The target is a DUF600 family protein from Xanthocytophaga.

Target sequence: MDKLEQTILEINTFVRKDLWQDFKILAFEYGSLKIIGSIDLSSNYTIEITFIATSFMEINYTWMTDTSKDMLMLASDEENLYLNAKYQIEEGYTLFKIIPEFFEEQEDFGFFVAAKDISFKTEKVYHFPPKSDTDL

Starting binder sequence: LLTFDSDDDAINFAFKMLFDFLDDNDDDDDEYVDLILSKNGRIRYHPGPANDDDDDYVDVDDDKITIRARK

Predicted starting complex, target first:
């Protein structure tokens, strides 16, 4: 199994451990897209995924994930052919597909990100420094 | 930039993405990007096709904001 497929497997394995996961875009910095996921995204995140050197994206700012299935995969050959031609995606980029919850129920065909590489880390990070209540 | 939470955040992110593209100095001339932000928080970002009409523009309609930027 190549490194890219191994990374995708590890991400999906982590995400599928929970009953649900919500995701959002964290940042686009130095040409790289970062997304974060959590059971309770309003207070913290537990996984950060970086699409290194992103040249294309079609993605919602926030979404819900069906953790009974893999949410991340390589785009199919058909999807690559179509999207590379339509959006002028340069050679050397990998097209990743993200499946949000309920994408089949509506016209949504999933999300796509073209990037040169992907990495991730898992750790619980609170958006705000710990306080158990308001500091008033 | 309104008071709504996810729409405001998506708009702010779109401008940061555009700023990052424009701030990159090590690239070819005549490179440009299209950025489309839809009302439901959908973002599309892609290289635009090269042609003689590649002026920067902003187009706003009821459902989306479209920005073309060239560095």
């Amino acid at each position: 199994m190549d490194k890219l497929e191994q990374t995708i497997l590890e991400i999906n394995t982590f995400v599928r451990k929970d009953l649900w996961q919500d995701f959002k875009i964290l940042a686009f910095e130095y040409g790289s897209l970062k997304i974060i996921g959590s059971i309770d995204l309003s207070s913290n995140y537990t996984i950060e995924i970086t699409f290194i050197a992103t040249s294309f994206m079609e993605i919602n700012y926030t979404w819900m994930t069906d953790t009974s299935k893999d949410m991340l995969m390589l785009a199919s050959d058909e999807e690559n052919l179509y999207l590379n031609a339509k959006y002028q995606i340069e050679e050397g980029y990998t097209l990743f597909k993200i499946i949000p919850e309920f994408f089949e129920e509506q016209e949504d065909f999933g999300f796509f990100v073209a990037a040169k590489d992907i990495s991730f880390k898992t750790e619980k990070v609170y958006h705000f420094p710990p306080k158990s209540d308001t500091d008033l | 930039l309104l008071t709504f939470d996810s729409d405001d955040d998506a708009i702010n992110f779109a401008f940061k993405m555009l700023f990052d593209f424009l701030d990159d100095n090590d690239d070819d001339d005549d490179e440009y990007v299209d950025l489309i932000l839809s009302k439901n928080g959908r973002i599309r970002y892609h290289p635009g096709p090269a042609n003689d009409d590649d002026d920067d523009y902003v187009d706003v309609d009821d459902d989306k904001i479209t920005i073309r930027a060239r560095k």

All structures and binding changes here come from a model's predictions, not from measurements.

## Variant 1

Problem: In the starting binder, the first parent, D9 touches target Y61, and D20 touches target F28 and hydrogen-bonds to the Y30 and G31 backbone. Binder R42 forms salt bridges with target E58 and D108, and R44 with E58. What does D9E+D20E+R42Y+R44K do?

Solution: Computed binding goes down, so the parent stays. Those salt bridges vanish, E9 has no stable partner, and E20 loses the bond to target G31. No single substitution can be blamed.

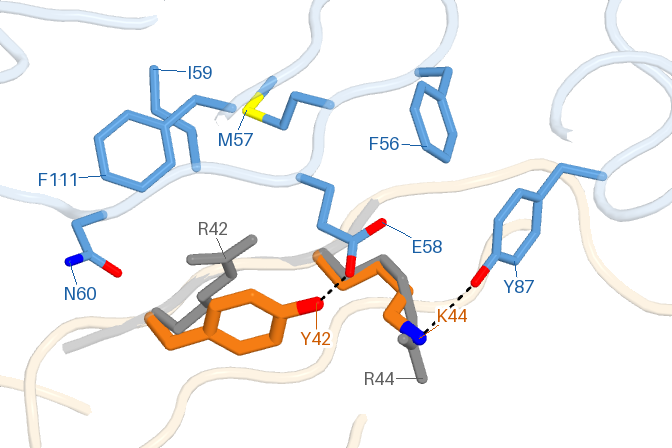
R42Y+R44K near target E58 and Y87, with old side chains gray, new ones orange and target residues blue. These views use one predicted model apiece and draw its polar contacts as dashes; the text counts only contacts that most of the models share.

## Variant 2

Problem: D20, on the binder's helix, hydrogen-bonds to the backbone of target Y30 and G31. What follows from D20R?

Solution: The variant is far less likely to bind, by the model, and is dropped. It cannot be placed reliably, so its contacts are unknown. Arginine probably cannot replace a carboxylate that accepts backbone hydrogen bonds.

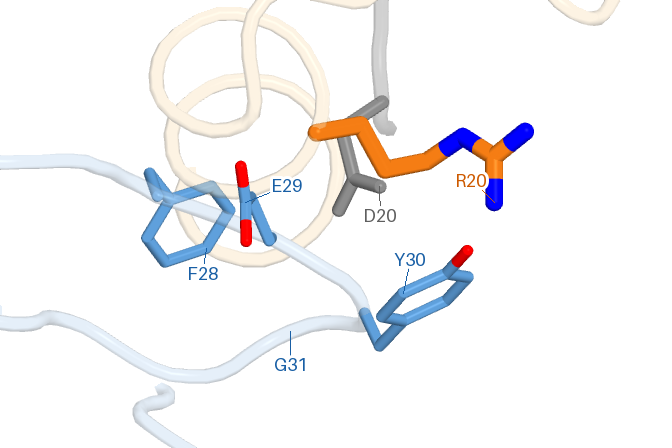
D20R overlaid on the parent's pose, beside target F28 to G31.

## Variant 3

Problem: Binder G41 pairs backbone to backbone with target Y61, while R42 contacts target E58, D108 and F111. How does G41A+R42K fare?

Solution: The predicted effect is strongly negative, and the parent stands. No trustworthy pose emerges. An added methyl might crowd the strand pairing, or lysine might fit poorly, but the two are not separated.

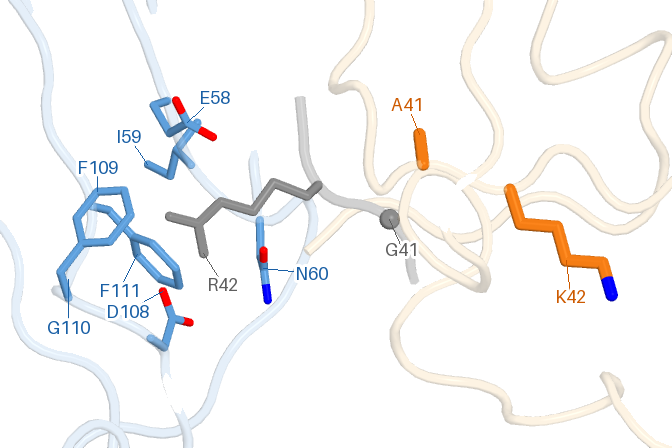
G41A+R42K superimposed on the parent's pose, near target E58, D108 and F111.

## Variant 4

Problem: Along the same binder strand, H46 rests against target F56 and Y87, and P47 only grazes target S55, Y87 and Q88. What comes of H46N+P47V?

Solution: Computed binding goes up, making this the parent. N46 keeps the packing and adds a hydrogen bond to the target Y87 backbone, while V47 pairs with the backbone of target S55. Removing proline, which lacks an amide hydrogen, plausibly extends the strand pairing, though either substitution could be responsible.

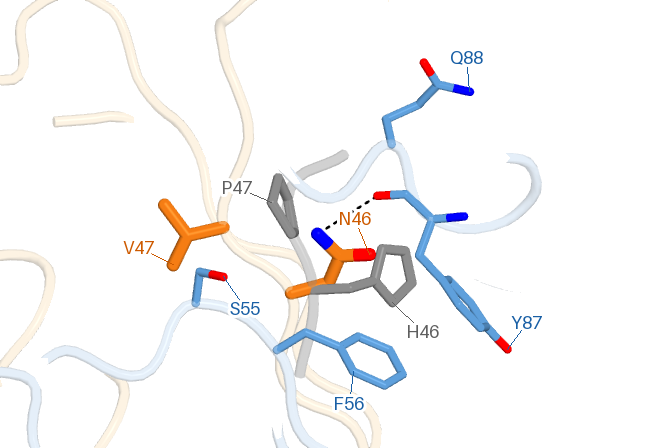
H46N+P47V beside target S55, F56, Y87 and Q88.

## Variant 5

Problem: Binder R42 forms salt bridges with target E58 and D108, hydrogen-bonds to N60 and touches I59 and F111. What is the effect of R42H?

Solution: By the model, the variant is more likely to bind, and H42 is carried forward. It hydrogen-bonds to target E58, N60 and the I59 backbone. Elsewhere, binder F4 replaces D9 and A10 against target Y61. Compact hydrogen bonding seems to suit this spot better than long-reaching charge pairs.

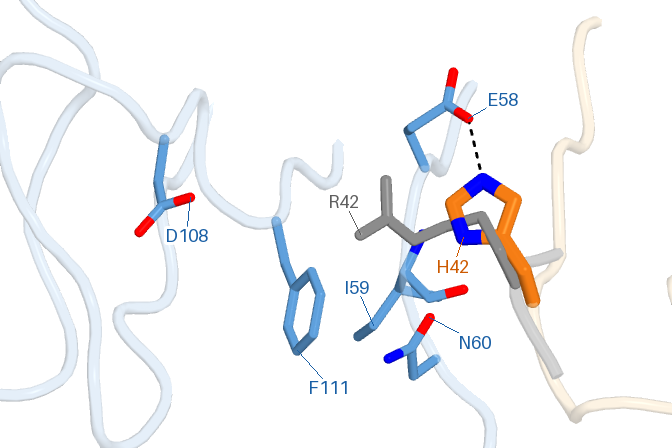
R42H among target E58, I59, N60, D108 and F111.

## Variant 6

Problem: Binder Y45 lies against target F28, S55 and M57 and pairs with the M57 backbone. What happens with Y45F?

Solution: The predicted effect is negative, so tyrosine stays. F45 keeps all but the S55 contact, and binder D20 loses its bond to target Y30. The hydroxyl may help seat the ring, although it shows no hydrogen bond to the target.

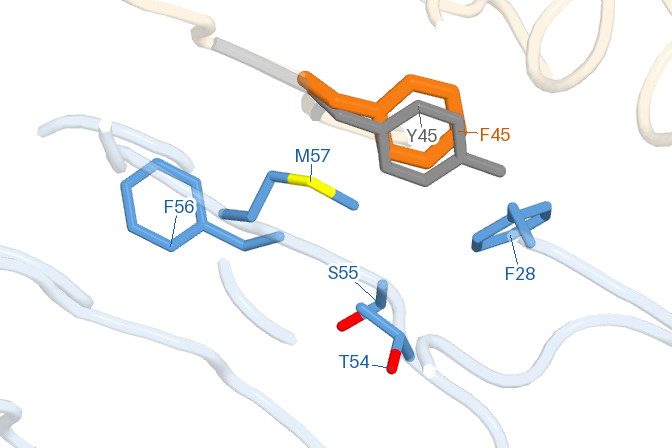
Y45F near target F28, S55 and M57.

## Variant 7

Problem: Binder Y45 sits on target F28, S55 and M57, and V47 shares a backbone bond with target S55. How does Y45W+V47Y compare with the parent?

Solution: Computed binding goes down, and neither substitution is kept. Both backbone bonds survive and Y47 takes over the packing against target S55, but the binder shifts and its D20 leaves target F28 and E29. The larger rings may be hard to accommodate.

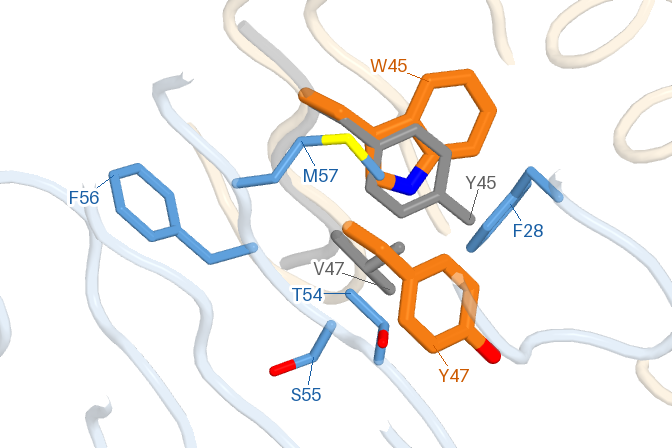
Y45W+V47Y beside target F28, S55 and M57.

## Variant 8

Problem: Binder T3 has no lasting contact, and F13 touches target I25 and Y61. Binder D20 holds the target's F28 to G31 stretch, and Y45 meets target F28, S55 and M57. What does T3E+F13N+D20E+Y45F do?

Solution: This variant is much less likely to bind, by the model, and is set aside. E3 stays free, E20 keeps the backbone bonds, and F45 keeps its neighbors. N13 hydrogen-bonds to target Y61 but loses I25. Lost hydrophobic packing may add to the cost already seen for Y45F.

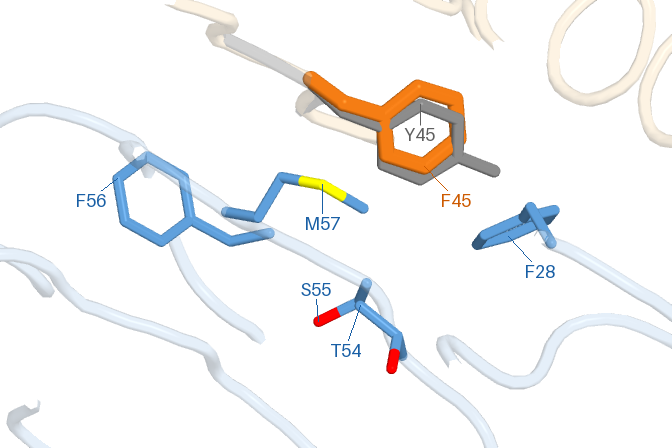
The Y45F substitution with target F28, S55 and M57.

## Variant 9

Problem: G48, on the binder's pairing strand, makes no consistent target contact. What results from G48R?

Solution: The predicted effect is positive, and R48 joins the parent. It lies against target Q88, while binder R44 picks up target F56. The long side chain probably widens the interface where glycine has nothing to offer.

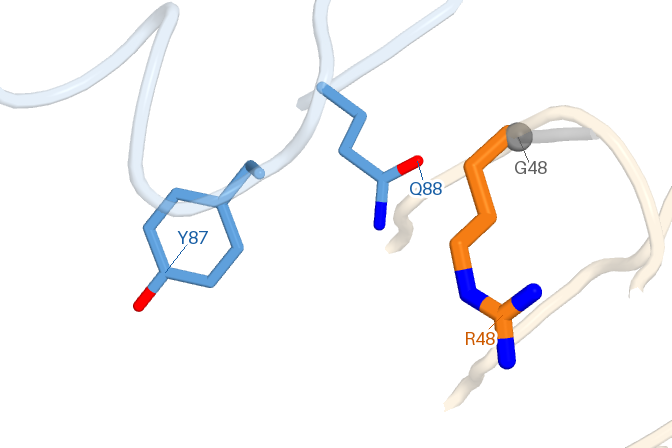
G48R beside target Y87 and Q88.

## Variant 10

Problem: Binder T3 brushes target Y61 and T62, binder loop residues D24 and D62 have no stable partners, and binder E31 sits near the like-charged target E90. What about T3P+D24Y+E31R+D62E?

Solution: Computed binding goes up, and all four are kept. Y24 covers target Y30 and G31, and R31 forms a salt bridge with target E90, although R44 loses its bridge to target E58. P3 and E62 add no contacts. New packing and relief of repulsion are likely contributors, but neither is tested alone.

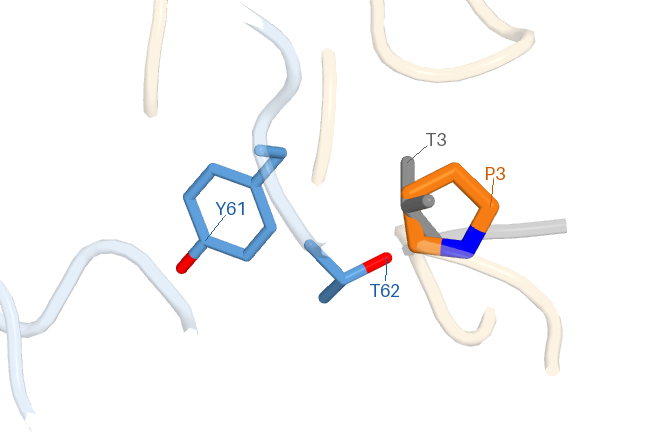
T3P near target Y61 and T62.

## Variant 11

Problem: Binder L1 skims target T62, F4 touches target Y61, Y24 covers target Y30 and G31, and R44 meets target E58 and Y87. How does L1Y+F4W+Y24R+R44M fare?

Solution: Computed binding drops sharply, leaving the parent in place. The binder moves, Y1 makes no stable contact, W4 loses target Y61, and R24 keeps only target Y30. M44 rests on target F56 and Y87. Lost aromatic packing at binder positions 4 and 24 is one possible cause.

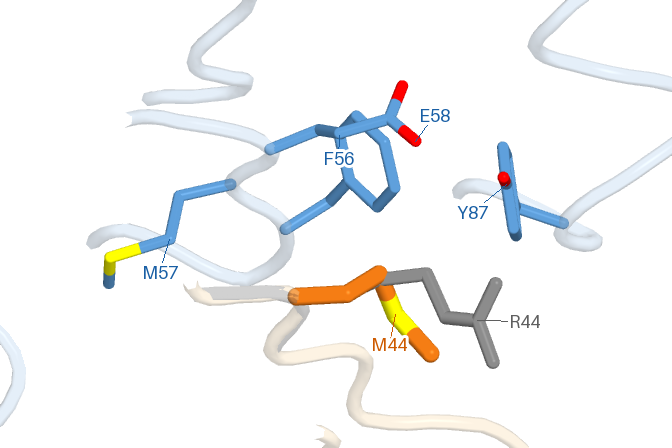
R44M among target F56, E58 and Y87.

## Variant 12

Problem: Binder L1 lightly touches target T62, while Y45 nestles against target F28, S55 and M57. What follows from L1F+Y45E?

Solution: The model makes it far less likely to bind, and it is discarded. F1 finds no partner, and E45 retains only the backbone bond to target M57. Replacing a ring with a charge beside this largely hydrophobic patch is the likelier cause.

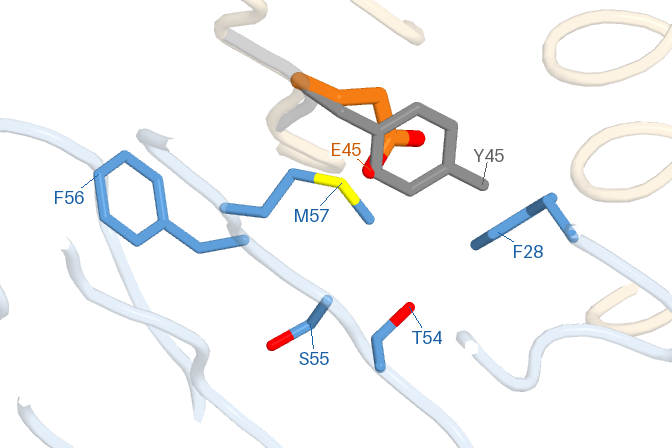
Y45E near target F28, S55 and M57.

## Variant 13

Problem: F13, on the binder's helix, presses against target I25 and Y61. What does F13R do?

Solution: The predicted effect is large and negative, so F13 remains. R13 touches and hydrogen-bonds to target Y61 but loses I25, as asparagine does in variant 8. A polar bond apparently cannot replace this hydrophobic contact.

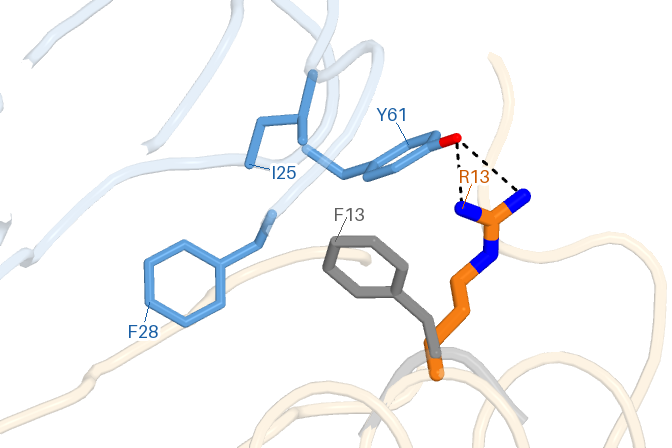
F13R with target I25, F28 and Y61.

## Variant 14

Problem: Binder R44 lies along target E58 and Y87. What is the effect of R44F?

Solution: Computed binding is about unchanged, and the parent is retained. F44 keeps target Y87 and trades E58 for F56, seemingly an even exchange.

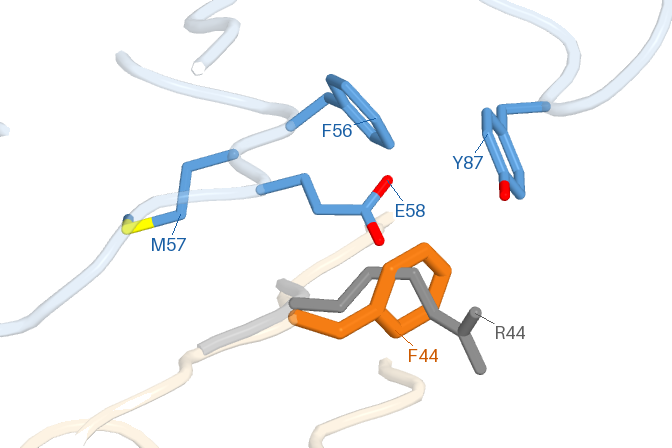
R44F beside target F56, E58 and Y87.

## Variant 15

Problem: With binder R44 still against target E58 and Y87, what happens with R44K?

Solution: The predicted effect is roughly neutral, so R44 stays. K44 gives up target E58 but touches and hydrogen-bonds to Y87. Reaching that tyrosine may be all this position needs.

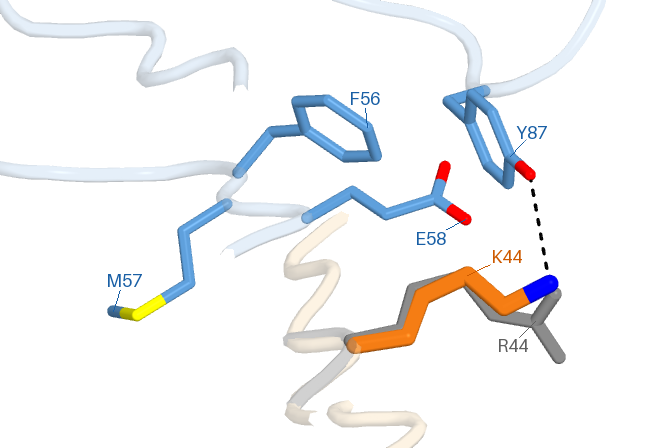
R44K near target E58 and Y87.

## Variant 16

Problem: Binder D20 touches target F28, E29 and Y30 and bonds to the Y30 and G31 backbone. How does D20L fare?

Solution: Computed binding falls steeply, and aspartate is kept. L20 touches only target E29. Leucine is similar in size but its side chain cannot hydrogen-bond, which suggests that the bonds to the target loop are what matters.

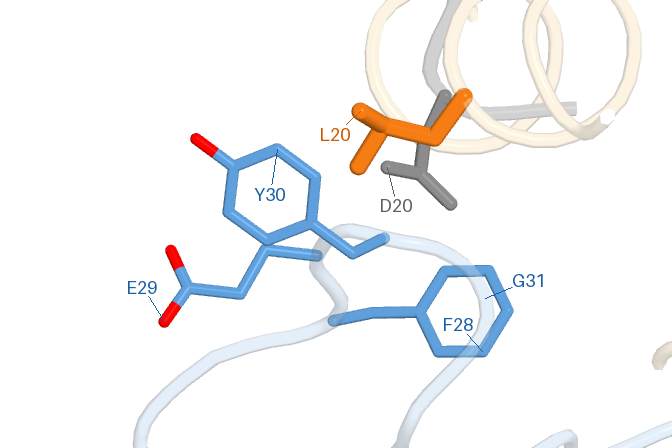
D20L beside target F28 to G31.

## Variant 17

Problem: Binder R31 forms a salt bridge with target E90, and Y45 rests on target F28, S55 and M57. What comes of R31M+Y45K?

Solution: The variant is less likely to bind, by the model, and the parent holds. M31 loses the salt bridge. K45 keeps target M57 and hydrogen-bonds to T54, but leaves F28 and S55. Either loss could account for the result.

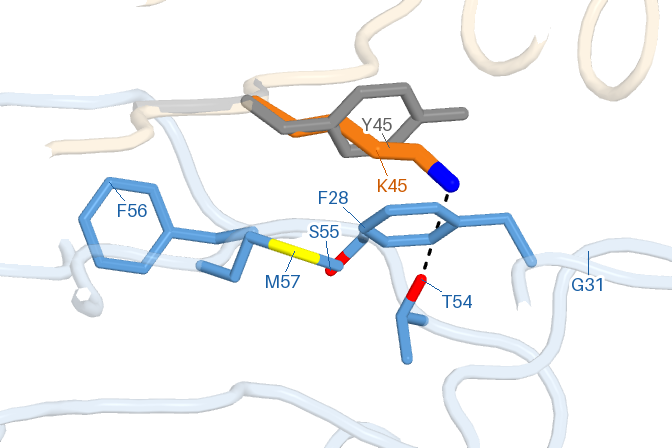
Y45K among target F28, T54, S55 and M57.

## The final design

The best design is variant 10, which carries T3P+D24Y+E31R+R42H+H46N+P47V+G48R+D62E. By the model, it is far more likely to bind than the starting binder, and its interface is predicted with confidence.

Final sequence: LLPFDSDDDAINFAFKMLFDFLDYNDDDDDRYVDLILSKNGHIRYNVRPANDDDDDYVDVDEDKITIRARK

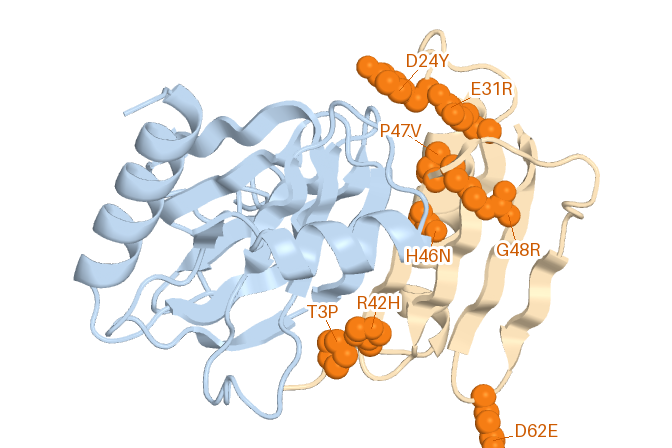
The final complex, with the target pale blue, the binder pale orange and side chains that differ from the start as orange spheres.

## What this target wants

The predictions favor a binder strand whose positions 41, 43, 45 and 47 pair with the backbone of target Y61, I59, M57 and S55. Along it, they prefer histidine at 42 for target E58 and N60, tyrosine at 45 for target F28, S55 and M57, and arginine at 48 for target Q88. Binder N46 and V47 help as a pair, while position 44 accepts arginine, lysine or phenylalanine.

On the binder's helix, the model favors hydrophobic F13 against target I25 and Y61, and the D20 carboxylate against the backbone of target Y30 and G31. An aromatic residue at binder position 24 and a positive charge at 31, facing target E90, also look useful, though the evidence comes only from combined substitutions.

The predictions argue against polar residues at binder position 13, arginine or leucine at 20, and replacing Y45, even with phenylalanine. G41A+R42K is also best avoided.